# Side-chain swaps in a minibinder against a DUF2853 family protein

The target was a bacterial DUF2853 family protein.

Target sequence: MADWAADVKKYAPDADDTVIAGIVKHCGIALQSADSSLVSFSDPAELARVRESFLKKKLGLTEDDASLDAAISSVGAKLAGTSRRNRVTVYYLLADHFGKLSLFG

Starting minibinder: HESRAARLLRIMKRELRENREEIDENFEFGFDVLDAFREEDESEEIRREYREARKEYEEIIREKQ

This is the structural model for those sequences.
Amino acid sequence: MADWAADVKKYAPDADDTVIAGIVKHCGIALQSADSSLVSFSDPAELARVRESFLKKKLGLTEDDASLDAAISSVGAKLAGTSRRNRVTVYYLLADHFGKLSLFG
Amino acid sequence: HESRAARLLRIMKRELRENREEIDENFEFGFDVLDAFREEDESEEIRREYREARKEYEEIIREKQ
């Protein structure tokens, strides 16, 4: 079993395990495949799904697409030191960026 | 060598078949990821498999209401 919390805590050392578990639950079946457990920042289709499904629908954000895409890019930049960007970590950092972690706790 | 869409679909169809009582609305997220992965594999097989999986998922969710 992959240790999703350990990876989150490399970037957010004070992350609450309950919040991480809520994000793991949200990702669900996608975490059972190596491909879908990652987010490819070079794949526009994947980033569009992060914007539309996670940021707009799950987090309830109403900012315009350019603002949401900039936040996605900002998280990508924080993870640039690794080639494998875990979906749980990406989603945690985005929720933190927008002050929405409490939706998962 | 399977596409990313084919691999995720195989895993999702297995879960629908083997763990029906555990399926909840969070399963929907698998289809969201598939929507991105399917842009790489527009074969008729993937389209058919997607429709079958979604039909089964929607039936399960409807039964729980």

All structures and binding outcomes described here were computed, and no affinity measurement supports them.

1. The first round combined R4→E and F29→Y, and the design was predicted to bind far worse than the start. In binder helix 1, R4 had formed salt bridges with target D43 and E46, whereas glutamate, probably repelled by these acids, found no stable partner. In helix 2, Y29 hydrogen-bonded to target E46 and R87, but the pose shifted and binder R7 lost its salt bridge to target D35. Neither swap could be blamed alone.

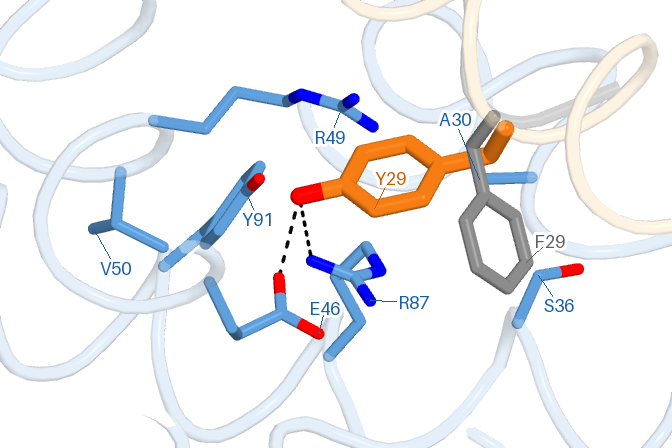
F29→Y near target E46, R87 and Y91, with the old binder laid onto the new pose (old side chain gray, new one orange, target residues blue). Each close-up shows one of several predicted models, with close polar atoms joined by dashes; some don't hold up in repeat predictions, and the text doesn't count them.

2. With L8→F and F37→Y, the modelled interface deteriorated sharply. F8 in helix 1 reached target I29 and A30 as well as S36, and Y37 in helix 2 added hydrogen bonds to the target backbone at D35 and S36. However, binder M12, N26 and V33 lost contact with target I29, K25 and S36, respectively, suggesting that the added bulk disturbed the surrounding fit.

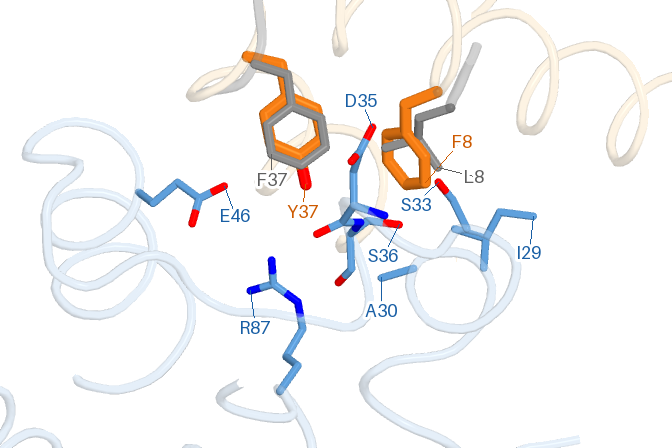
L8→F and F37→Y, with target I29, A30, D35, S36 and E46.

3. The pair R14→K and E39→V underperformed in silico. Binder R14 had only grazed target Q32, while E39 had rested against target A45, and neither replacement held a contact. Binder A36 also parted from A45, so the cost may have come from loosening this end of helix 2.

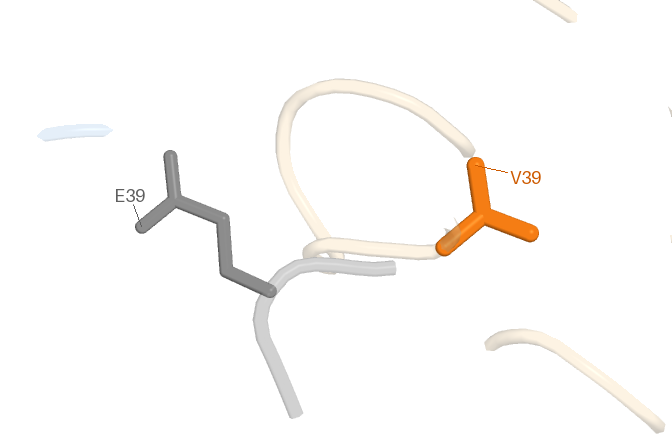
E39→V, with the old binder laid onto the new pose and no target residue near enough to draw.

4. Swapping R14→L and F29→S gave a predicted gain, and this design became the current lead. The F29 ring had lain against target C27, A30, R87 and Y91. Serine kept the C27 contact and hydrogen-bonded to the backbone of target H26, while binder N26 also settled against H26. A small polar residue may have let helix 2 sit more comfortably, although binder D32 lost its salt bridge to target R49. L14 made no lasting contact, and its contribution was not isolated.

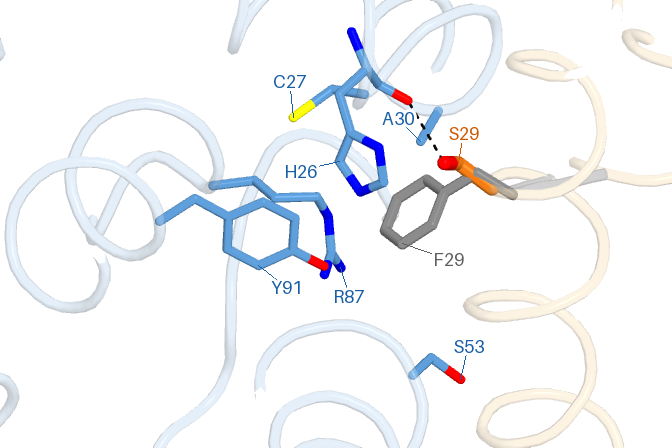
F29→S, with target H26, C27, A30, R87 and Y91.

5. E15→Y together with A36→T produced a large predicted loss against the current lead. Y15 in helix 1 touched target I29, as the glutamate had. T36 in helix 2 kept target A45 and E46 but lost R49, and binder R4 and F37 both disengaged from E46. The branched threonine may have crowded a site that suited alanine, though the tyrosine could also have contributed.

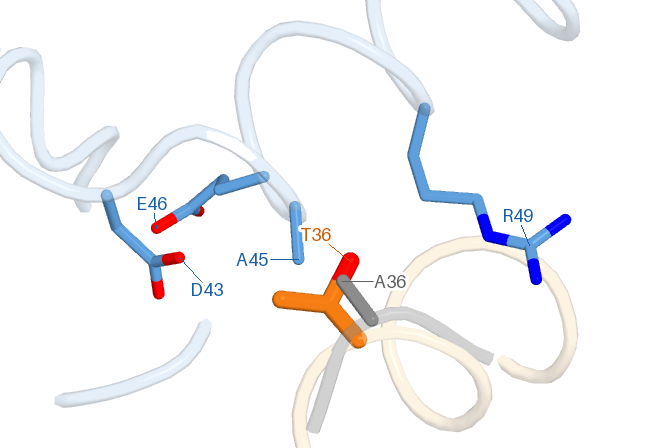
A36→T, with target D43, A45, E46 and R49.

6. The single swap F27→V was predicted to bind much worse. From helix 2, phenylalanine had pressed against target I29, which the shorter valine scarcely reached. Contacts from binder N26 to target H26 and from binder F37 to target E46 also disappeared. Covering the hydrophobic I29 apparently required a side chain with the reach of the ring.

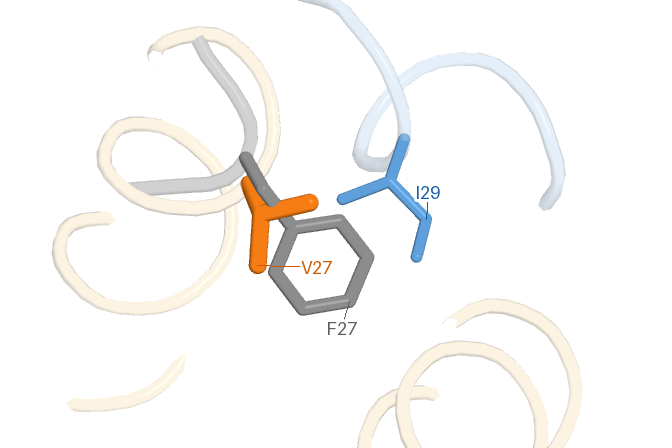
F27→V, with target I29.

7. S29→K underperformed the current lead by a wide margin in silico. Lysine lay along target H26 and C27 and hydrogen-bonded to target Y91, but gave up the serine's bond to the H26 backbone. Binder D32 regained its salt bridge to target R49 while losing its packing against target S53. The long side chain seemed to displace its neighbours at a cost the new polar contacts did not repay.

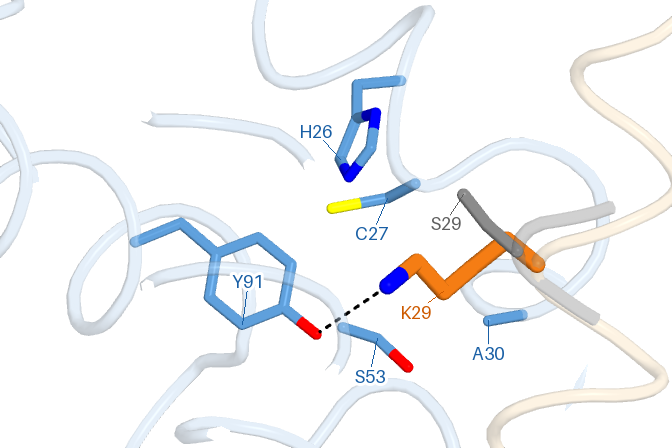
S29→K, with target H26, C27 and Y91.

8. E15→S was predicted to boost binding, and it joined L14 and S29 in the current lead. Glutamate had leaned on target I29, whereas serine only brushed it, and no other contact changed. Removing a charge from beside a hydrophobic residue may have helped, but the contacts alone did not explain the gain.

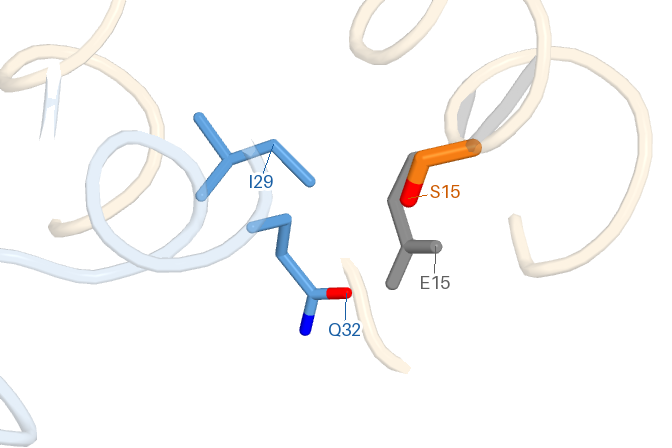
E15→S, with target I29 and Q32.

9. The modelled interface deteriorated greatly with E28→N and A36→V. Binder position 28 lost a marginal contact with target K57. V36 retained the alanine's partners, yet the salt bridges from binder R4 to target E46 and from binder D32 to target K57 broke. The R4 bridge had also failed in round 5, suggesting that branching at position 36 was disruptive, although neither swap there was tested alone.

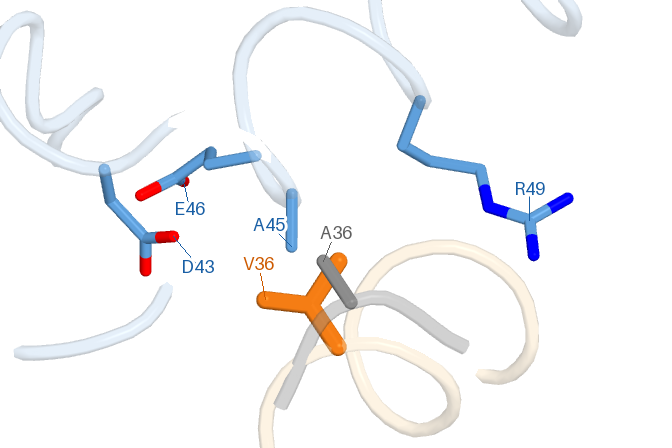
A36→V, with target D43, A45, E46 and R49.

10. Combining S29→F with V33→I was predicted to diminish binding substantially. The restored ring again met target A30, R87 and Y91 but could not supply the hydrogen bond to the H26 backbone. One helical turn along, I33 touched target S36 and R87, as valine had. Binder D32 lost its bridge to target K57, consistent with extra bulk altering the seating of helix 2.

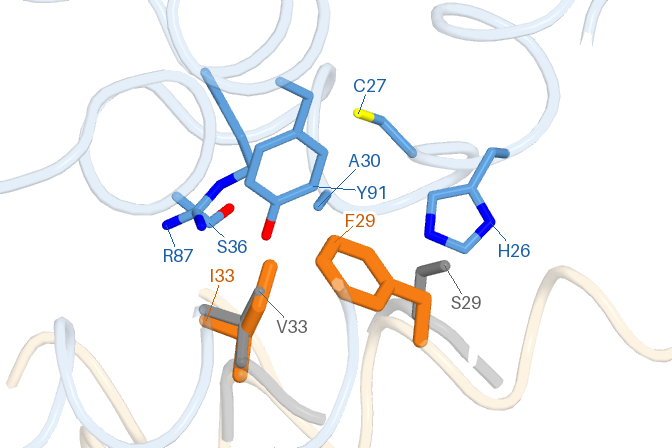
S29→F and V33→I, with target H26, C27, S36, R87 and Y91.

11. A large predicted loss followed D32→Q and E40→L. The neutral Q32 stayed against target S53 but could not form the salt bridge with target K57. L40 removed a like-charge pairing with target D43 and made no stable contact of its own, while binder A36 and E39 left target A45. Any relief from repulsion was apparently outweighed.

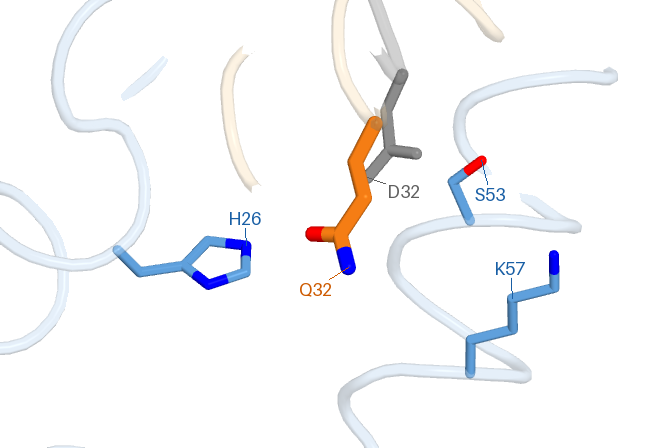
D32→Q, with target H26, S53 and K57.

12. R4→N, made alone, strongly underperformed in silico. Asparagine still touched target D35, but lacked the charge and length to bridge to target D43 and E46. Binder D32, V33 and F37 also lost contacts. In agreement with round 1, this suggested that the arginine anchored the binder to the target's acidic patch.

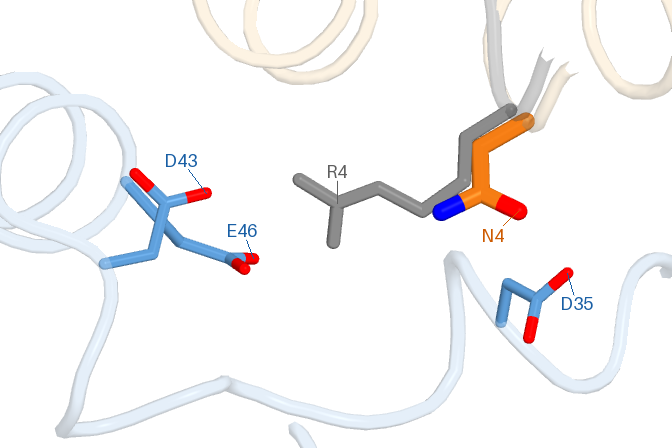
R4→N, with target D35, D43 and E46.

13. The design carrying D32→M was predicted to bind worse. Methionine lay against target R49 and S53, but the salt bridge to target K57 was gone, and binder V33 separated from target R87. Nonpolar contact seemed an inadequate substitute for a negative charge near these basic residues.

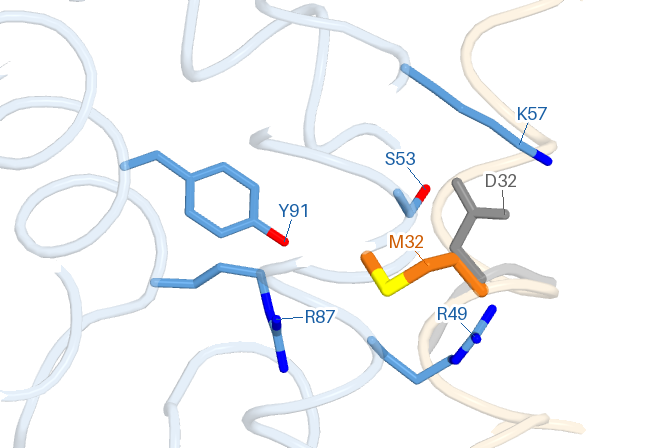
D32→M, with target R49, S53, K57 and R87.

14. R7→N and I11→A, both in helix 1, gave a predicted loss. N7 could not maintain the arginine's salt bridge with target D35. I11 had fitted against target I29, Q32 and S33, whereas alanine only skimmed I29 and Q32. Either shortening could have accounted for the result.

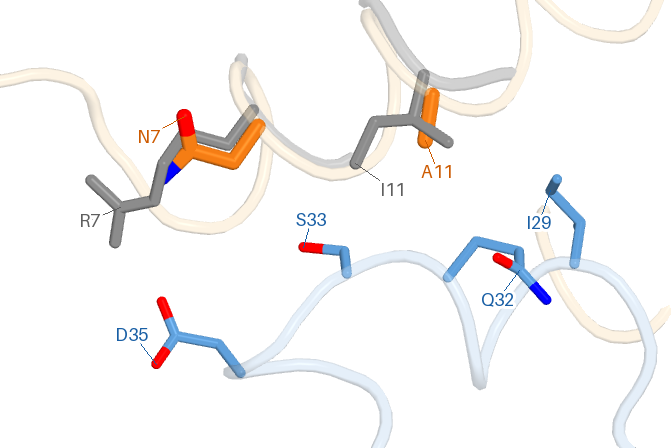
R7→N and I11→A, with target I29, Q32, S33 and D35.

15. On its own, S29→F underperformed the current lead in silico. The ring touched more of the target, including A30, R87 and Y91, but the hydrogen bond to the target H26 backbone and the bridge from binder D32 to target K57 were lost. This supported a role for serine in the gain of round 4. The steeper decline in round 10 suggested that V33→I had added its own penalty there.

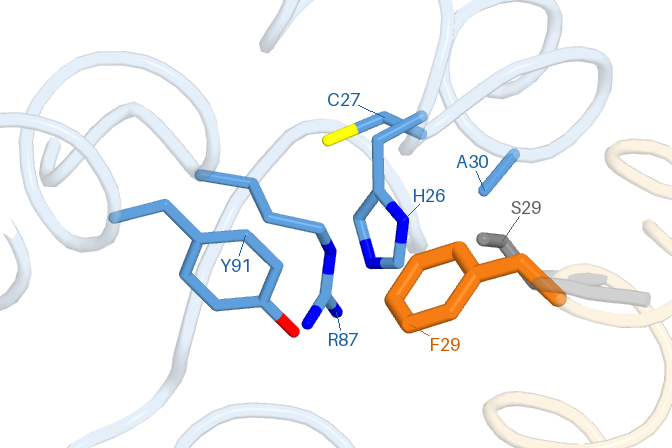
S29→F, with target H26, C27, A30, R87 and Y91.

16. D32→P was predicted to diminish binding severely. The binder could no longer be placed reliably, so no new contacts could be read. Proline removed the charge that had paired with target K57 and, lacking a backbone amide hydrogen, may also have distorted helix 2.

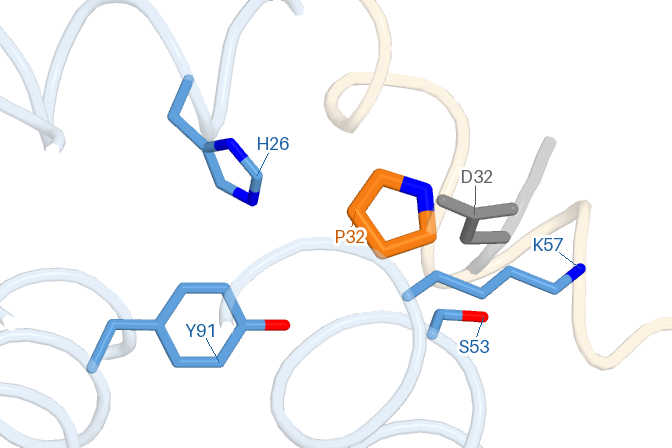
D32→P, with target H26, S53, K57 and Y91.

17. With M12→W and D24→L, the design was predicted to bind far worse. M12 in helix 1 had contacted target I29, and the binder's loop residue D24 had lightly touched target K25. The new pose was too uncertain to interpret, leaving crowding by tryptophan or an altered loop as possibilities only.

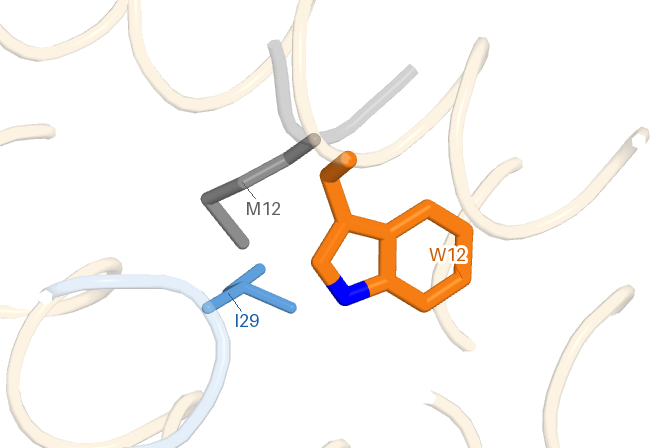
M12→W, with target I29.

The best design overall came from round 8 and carried R14→L, E15→S and F29→S. It was predicted to bind far better than the start, with a confidently modelled interface.

Final sequence: HESRAARLLRIMKLSLRENREEIDENFESGFDVLDAFREEDESEEIRREYREARKEYEEIIREKQ

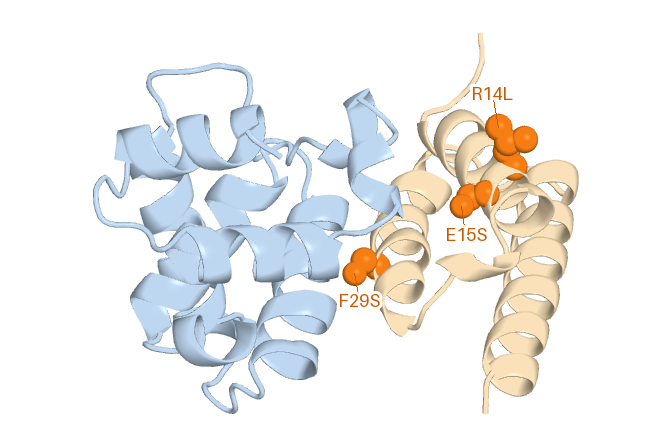
The final complex, with the target pale blue, the binder pale orange and the side chains changed from the start as orange spheres.

The predictions favored a binder that matched the target's charges and covered its I29. On helix 1, this meant arginine at position 4 for target D43 and E46, and probably at position 7 for target D35. On helix 2, aspartate at position 32 suited target K57. Hydrophobic binder residues I11, M12 and F27 surrounded target I29, with the clearest evidence for F27, while binder L8 and F37 lay against target S36.

Elsewhere on the binder, the predictions favored small side chains: serine at 29 for the target H26 backbone, serine at 15 and, on the evidence of paired swaps, valine at 33 and alanine at 36. They argued against removing the paired charges, shortening the residues that buried target I29, putting proline in helix 2, or adding bulk at the small positions, even when the larger residue touched more of the target.